# Mutating a minibinder against a DNA endonuclease

The target was a DNA endonuclease, an enzyme that cuts within a DNA strand, and the chain used may represent just one domain of it. The site comprised an exposed β-strand edge and a neighboring patch of aromatic side chains, bordered by loops and a helix.

Target sequence: MELGILHSIIGEVWKPIKDFPNYVVSNRGRVYSFAREEIYCGVIRMRHGRFLVPRLGKQGYLYVALCKEGHTSTKKIHRLVAEAFLDNPNNLECVNHKDECRTNNNVENLEWCTVAYNVTYGDAKKKAQKRFIETGWAKGVEQYDMNGNLIGVFSSISEASRNSASSMAGICSCCRGSRNSDNGFIWKYKKAS

Starting minibinder, 63 residues: MSENAELYALLKKAFNDLPPGTSILFKGKEYRFDLEMVKKYKKMSEEEQEKFLNALIKKLQSQ

The predicted pose of the binder on its target:
């Protein structure tokens, strides 16, 4: 099996991990251990390069073990990604998962934050989402072609996005009138009035 | 170890190990390596590989 083609992610960028010269971390939340020569009991051995397999912790975070000078350090992947790819000029201490999925360590899903922000983040978002649903803004959406023909009906913007090339933001913009179309389709809220 | 020596070691590991079609970012500069470039690199002698990596470093640092 050819490693490169089967394991490639388009747009993946790698950075060295500080203080661990045999490892790199990617903007997709992957960690790679480079192939290297070792001397063991007077014999030169070649260690194969490999992707580290994340370990799931009890709090839902993903971990990897990094080795340096015979010592193993356990590291949280989301912190490795944020430290490598996200500036932290205010020296904030926590890294938040924007979608509340602690295994989604794509850099786009991560942000530096305070402890207070991190512990209250999901609660505030859940309250806003509940209010949004109760006001009917999570109503279904209709998809039209550019000729005005109805070609899809979905129970939510989330379902519509999963079943099309459009993002939730793109669909929402169309439904609210900020855009006429998204990816060649017209989107409207499904409303009786 | 000098910055050029560190970058050279990193690029050598990347060309040998990382999936092609990806990039390495070092001190704000991006070093992309596609499949054909990696295939050519792996067919080079060690001497040719050294010259290739040093030329790549020089070219990208002059930009």
């Amino acid at each position: 099996m050819e490693l490169g083609i089967l394991h490639s992610i388009i747009g993946e960028v790698w950075k060295p991990i500080k203080d661990f010269p045999n490892y790199v971390v990617s903007n997709r939340g992957r960690v790679y251990s480079f192939a290297r020569e070792e001397i063991y009991c007077g014999v030169i051995r070649m260690r194969h390069g490999r992707f580290l397999v994340p370990r799931l912790g009890k709090q839902g975070y993903l971990y990897v073990a990094l080795c340096k000078e015979g010592h193993t350090s356990t590291k949280k992947i989301h912190r490795l990604v944020a430290e490598a790819f996200l500036d932290n000029p205010n020296n904030l201490e926590c890294v938040n998962h924007k979608d509340e999925c602690r295994t989604n360590n794509n850099v786009e899903n991560l942000e530096w934050c305070t402890v207070a922000y991190n512990v209250t983040y999901g609660d505030a978002k859940k309250k806003a989402q509940k209010r949004f649903i109760e006001t009917g803004w999570a109503k279904g959406v209709e998809q039209y072609d550019m000729n005005g023909n109805l070609i899809g009906v979905f129970s939510s913007i989330s379902e519509a996005s999963r079943n099309s090339a459009s993002s939730m933001a793109g669909i929402c913009s169309c439904c609210r009138g900020s855009r006429n179309s998204d990816n060649g389709f017209i989107w409207k809220y499904k409303k009786a009035s | 170890m000098s910055e050029n020596a560190e970058l050279y070691a990193l690029l050598k590991k990347a060309f040998n190990d990382l999936p092609p079609g990806t990039s390495i970012l070092f001190k704000g500069k991006e070093y992309r390596f596609d499949l054909e470039m990696v295939k050519k690199y792996k067919k080079m002698s060690e001497e040719e590989q050294e010259k290739f990596l040093n030329a790549l470093i020089k070219k990208l640092q002059s930009q």

All structures and effects on binding described here were computed, and none was tested experimentally.

In the starting model, the binder's first helix laid Leu10, Lys13 and Asp17 around the target's Phe34. The following loop placed binder Leu18 against target Trp14, Tyr32 and Phe34. The binder's first strand then paired with the target's strand edge through the backbones of binder Ser23 and Leu25.

## L10F

L10F on the binder sent predicted binding far below that of the starting design. Binder Leu10 had rested against target Pro16 and Phe34, and with phenylalanine there the binder could not be placed reliably. Both side chains are hydrophobic, so the likely difficulty was shape, with a rigid ring fitting poorly where a smaller, branched side chain had sat. The mutation was dropped.

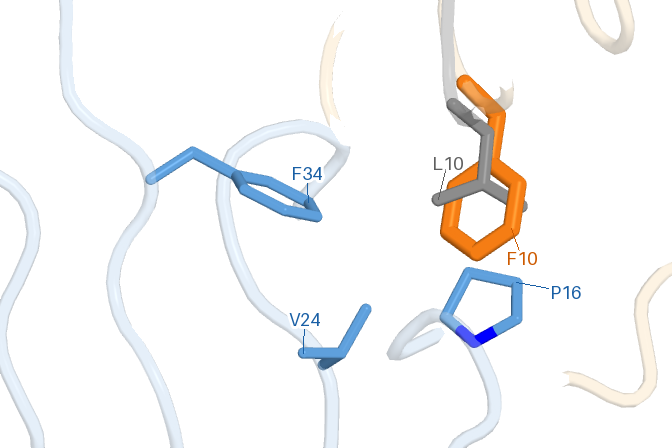
L10F beside target Pro16, Val24 and Phe34, with the old side chain in gray, the new one in orange and target residues in blue. These views use one predicted model apiece and draw its polar contacts as dashes; a bond that most other predictions lack is treated as absent in the text.

## L10F and S23A

Once L10F and S23A were made together, the modeled interaction was severely undermined, again without a dependable pose. Binder Ser23 had touched target Val13 and formed backbone hydrogen bonds with target Glu12 and Trp14, which alanine could in principle retain. Since L10F alone had already caused a large loss, this variant said little about S23A, and it was set aside.

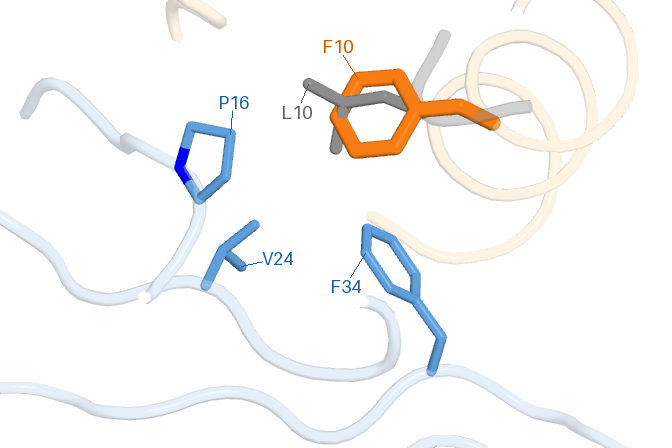
L10F in the double variant, with target Pro16, Val24 and Phe34.

## D17S and T22G

The variant with D17S and T22G was predicted to engage the target far less strongly than the starting design, and was not kept. Binder Asp17 had lain against target Tyr32, Phe34 and Ala35, hydrogen-bonding to the backbone of Ala35, while binder Thr22 had met target Glu12. No trustworthy pose emerged. Serine may have been too short to reach Ala35, and glycine may have loosened the binder's strand.

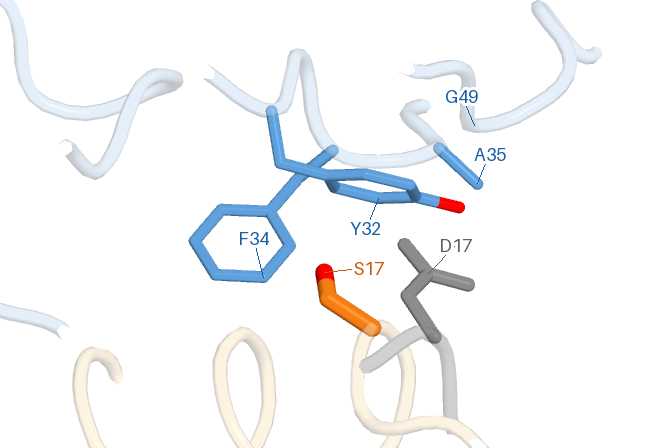
D17S laid onto the earlier design's pose, with target Tyr32, Phe34 and Ala35.

## A14I and T22K

With A14I and T22K, the binder was expected to be much looser than the starting design, which stayed in place. Binder Ala14 had only grazed target Phe34, so isoleucine might have filled a gap or crowded the helix. Lysine in place of binder Thr22 could in principle have paired with target Glu12, but the placement was too uncertain to show what either new side chain did.

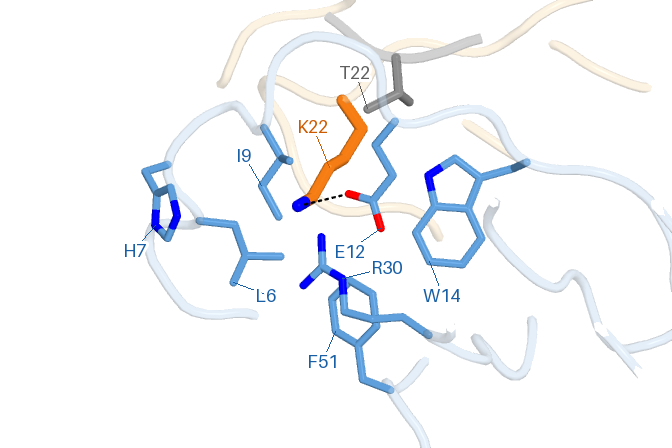
T22K with nearby target residues, including Glu12, Trp14 and Arg30.

## D17F and T22Y

When the binder acquired D17F and T22Y, the computed complex became far less stable, and both mutations were discarded. Phenylalanine could not supply a side-chain hydrogen bond to target Ala35, and tyrosine added considerable bulk beside target Glu12. Either could have hurt, but the model settled on no clear arrangement that might distinguish them.

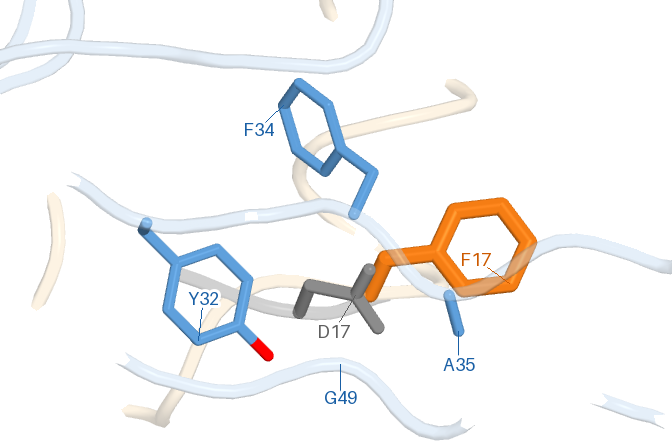
D17F with target Tyr32, Phe34, Ala35 and Gly49.

## D17Q and L18R

The binder was changed by D17Q and L18R, and a large predicted impairment followed, so the starting design remained the best so far. There was no reliable pose to inspect. Arginine put a charge where binder Leu18 had nestled among target Trp14, Tyr32 and Phe34, which was plausibly costly. Glutamine removed the charge at binder position 17, with an effect that could not be separated out.

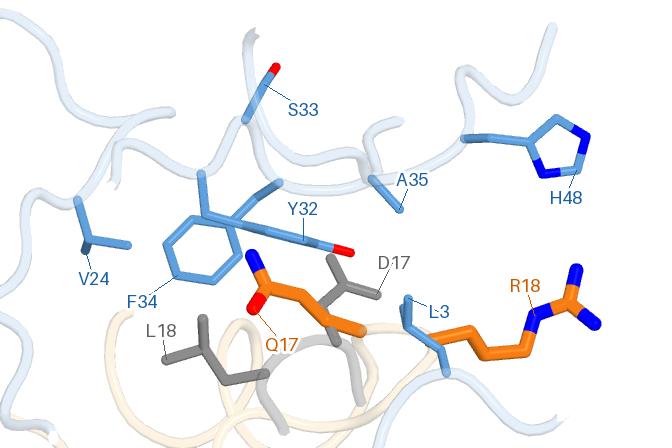
D17Q and L18R laid onto the earlier design's pose, with target Val24, Tyr32, Phe34 and Ala35.

## D17E and L25I

D17E and L25I raised predicted binding far above that of the starting design. Binder Glu17 kept the aspartate's packing and its hydrogen bond to the target's Ala35 backbone, and added a hydrogen bond to target Tyr32. Binder Ile25 behaved like the leucine, lying against target Val13 and Lys15 and pairing with the backbone of target Trp14. Elsewhere, binder Lys13 lost its hydrogen bond to the backbone of target Pro21.

Glutamate's extra methylene probably gave the carboxylate better reach, although isoleucine's preference for β-strands could also have contributed. Both mutations were carried forward.

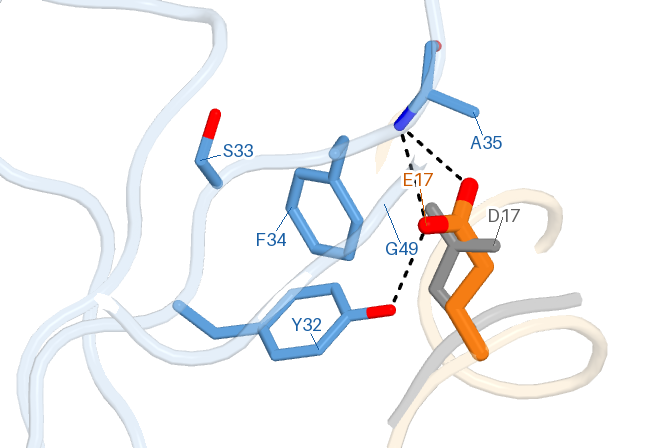
D17E with target Tyr32, Ser33, Phe34 and Ala35.

## T22S

Once T22S was added, the modeled interaction was strengthened relative to the best design so far, and the mutation was kept. Binder Thr22 had packed against target Glu12, whereas serine only brushed target Glu12 and Trp14. Those lighter contacts did not explain the gain. Removing the methyl group while retaining the hydroxyl may have eased the fit at the start of the strand.

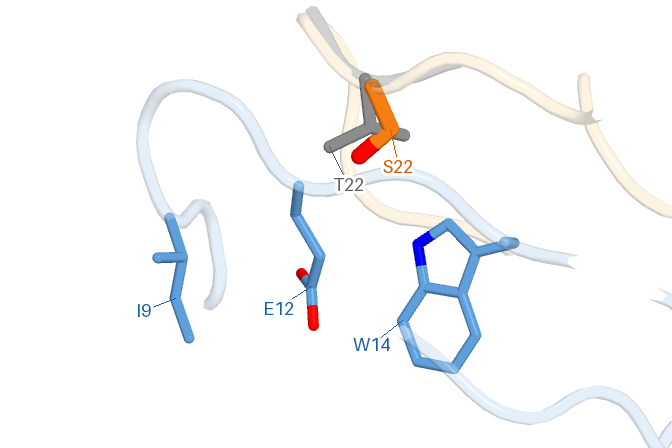
T22S with target Ile9, Glu12 and Trp14.

## K13R and Y31Q

The variant with K13R and Y31Q was predicted to engage the target more strongly than the best design so far. By then, binder Lys13 was merely leaning on target Phe34. Arginine kept that contact and restored hydrogen bonds to target Asn22 and the backbone of target Pro21, a task suited to its broad guanidinium group. Meanwhile, binder Pro19 lost contact with target His7 and Ser8, and binder Pro20 with target Gly4.

Neither tyrosine nor glutamine at binder position 31 touched the target consistently. Arginine was therefore the likelier source of the gain, though it was not tested alone. Both mutations were carried forward.

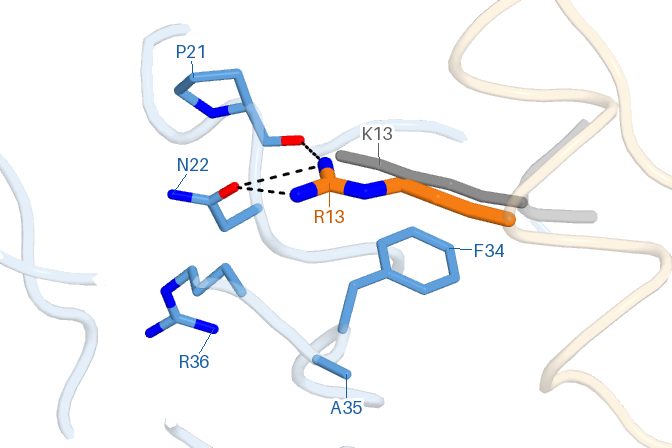
K13R with target Pro21, Asn22 and Phe34.

## R13L

With R13L, the binder was expected to be far looser than the best design so far. Leucine still lay against target Phe34, but the hydrogen bonds to target Pro21 and Asn22 were gone. This single mutation suggested that packing alone could not replace the polar tip of binder Arg13, which was retained.

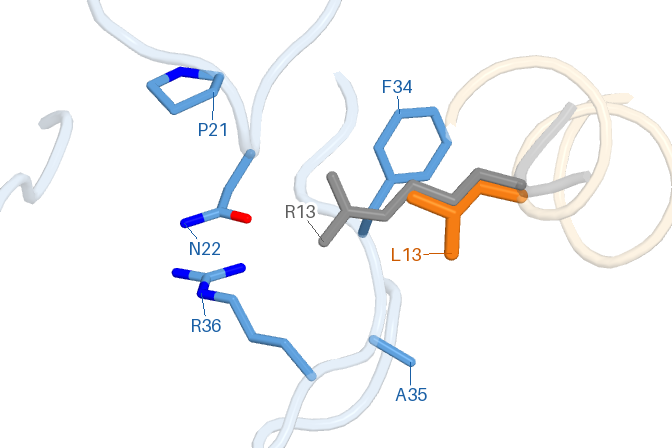
R13L with target Pro21, Asn22 and Phe34.

## L18N and I25M

When the binder took on L18N and I25M, the computed complex was much less stable, and neither mutation was kept. In the best design so far, binder Leu18 sat among target Trp14, Val24, Tyr32 and Phe34, a hydrophobic setting that would poorly repay stripping water from an amide. Methionine also replaced a β-branched strand residue with a flexible one beside target Val13 and Lys15. Without a credible pose, both explanations remained inferences.

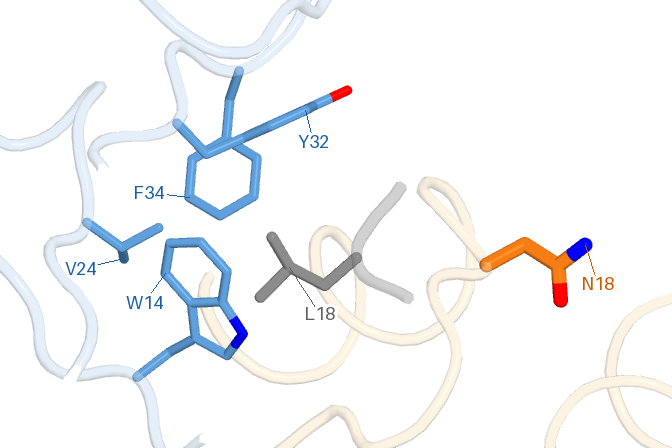
L18N laid onto the earlier design's pose, with target Trp14, Val24, Tyr32 and Phe34.

## R13M and I24F

The binder was altered by R13M and I24F, and predicted binding was heavily impaired. Binder Met13 now lay against target Trp14, Val24, Tyr32 and Phe34, with no hydrogen bonds to target Pro21 or Asn22. Binder Phe24 contacted target Trp14, as the isoleucine had. Binder Ser22, however, lost a hydrogen bond to that tryptophan which it made in the best design so far. Broader hydrophobic contact apparently did not compensate for the polar losses, although the new ring may have shared the blame. The variant was dropped.

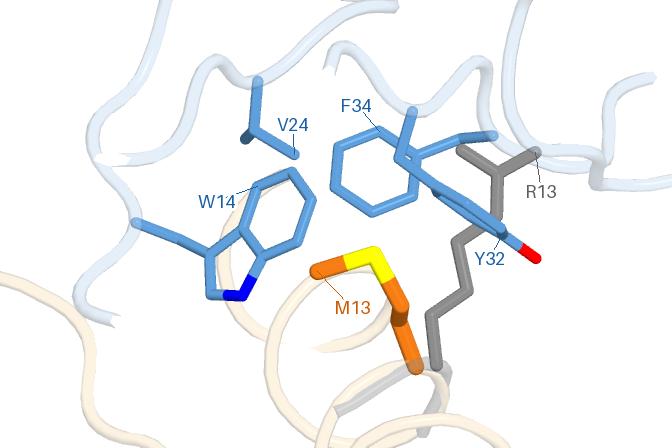
R13M with the old binder laid onto the new pose, beside target Trp14, Val24, Tyr32 and Phe34.

## L18A and I25E

L18A and I25E brought predicted binding sharply down from the best design so far, and were not retained. The binder's position became uncertain. Alanine removed most of the side chain that had filled the target's aromatic patch. Glutamate might have paired with target Lys15, but was probably a poorer neighbor than isoleucine for target Val13.

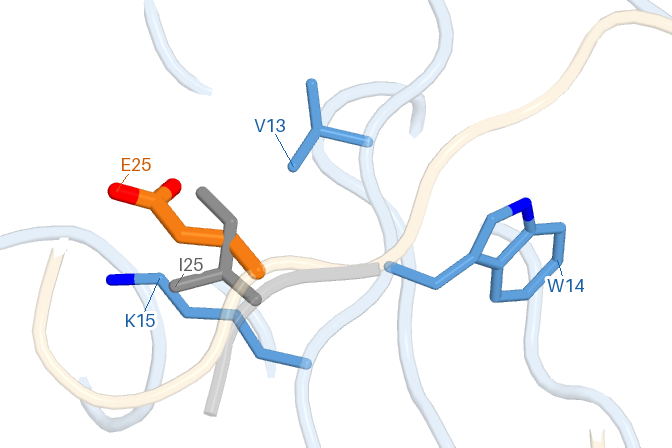
I25E with target Val13, Trp14 and Lys15.

## L18V and R32Y

Once L18V and R32Y were made, the modeled interaction was greatly weakened. Binder Val18 only skimmed target Trp14 and Phe34, and no longer reached target Val24 or Tyr32. The binder's new Tyr32 gave up the contact that its arginine had made with target His7. Binder Ser22 gained packing against target Glu12 but lost its hydrogen bond to target Trp14. Valine seemed too short for the patch, though the loss could not be assigned to it alone, and both mutations were discarded.

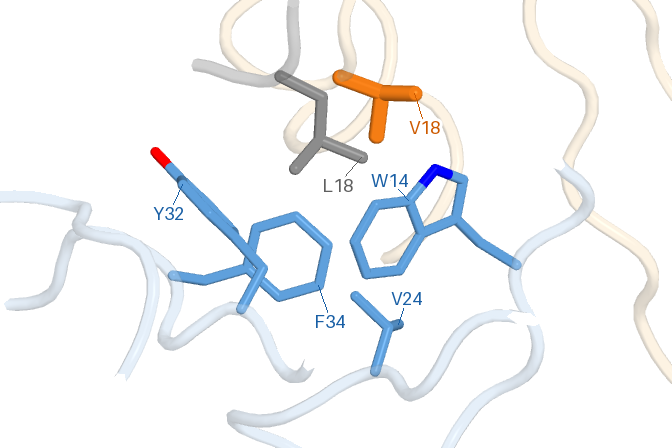
L18V with target Trp14, Val24, Tyr32 and Phe34.

## E17G and P19D

When the binder acquired E17G and P19D, the complex was predicted to be far less stable than with the best design so far. Glycine lacked the hydrogen bonds of binder Glu17 and made only glancing contact with target Tyr32 and Phe51. Binder Pro19 had rested on target Trp14 and Phe51, whereas aspartate formed a salt bridge with target Arg30 but came close to the like charge of target Glu12. The binder shifted, and its Leu18 lost contact with target Val24 and Phe34. The salt bridge apparently could not offset these costs, and the variant was not kept.

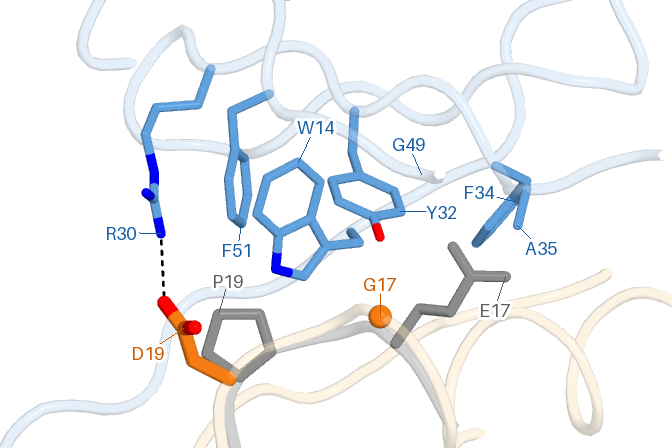
E17G and P19D with target Trp14, Arg30, Tyr32, Phe34 and Phe51.

## The final design: K13R, D17E, T22S, L25I and Y31Q

The best design overall carried these five mutations. It had a confidently modeled interface and was predicted to bind far better than the starting design.

Final sequence: MSENAELYALLKRAFNELPPGSSIIFKGKEQRFDLEMVKKYKKMSEEEQEKFLNALIKKLQSQ

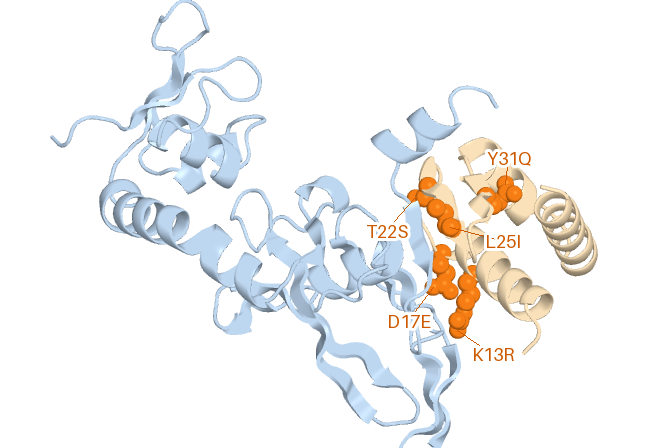
The whole final complex, with the target in pale blue, the binder in pale orange and the side chains that differ from the start as orange spheres.

## What the target wanted from a binder

The predictions favored a fitted hydrophobic center surrounded by hydrogen bonds. Binder Leu18 filled the patch formed by target Trp14, Val24, Tyr32 and Phe34, supported by binder Leu10, Pro19 and Ile24. On the binder's helix, long polar side chains were preferred: arginine at 13 to reach target Pro21 and Asn22, and glutamate at 17 to reach target Tyr32 and Ala35. On its strand, the favored arrangement was a small serine at 22, backbone pairing through 23 and 25, and a branched hydrophobic side chain at 25 over target Val13 and Lys15.

The clearest things to avoid, each tested alone, were phenylalanine at binder position 10 and leucine in place of binder Arg13. Paired mutations also argued, less directly, against shortening binder Leu18 or making it polar, and against giving up the carboxylate at binder position 17. At this site the predictions favored modest changes in reach and shape that preserved each contact's chemistry.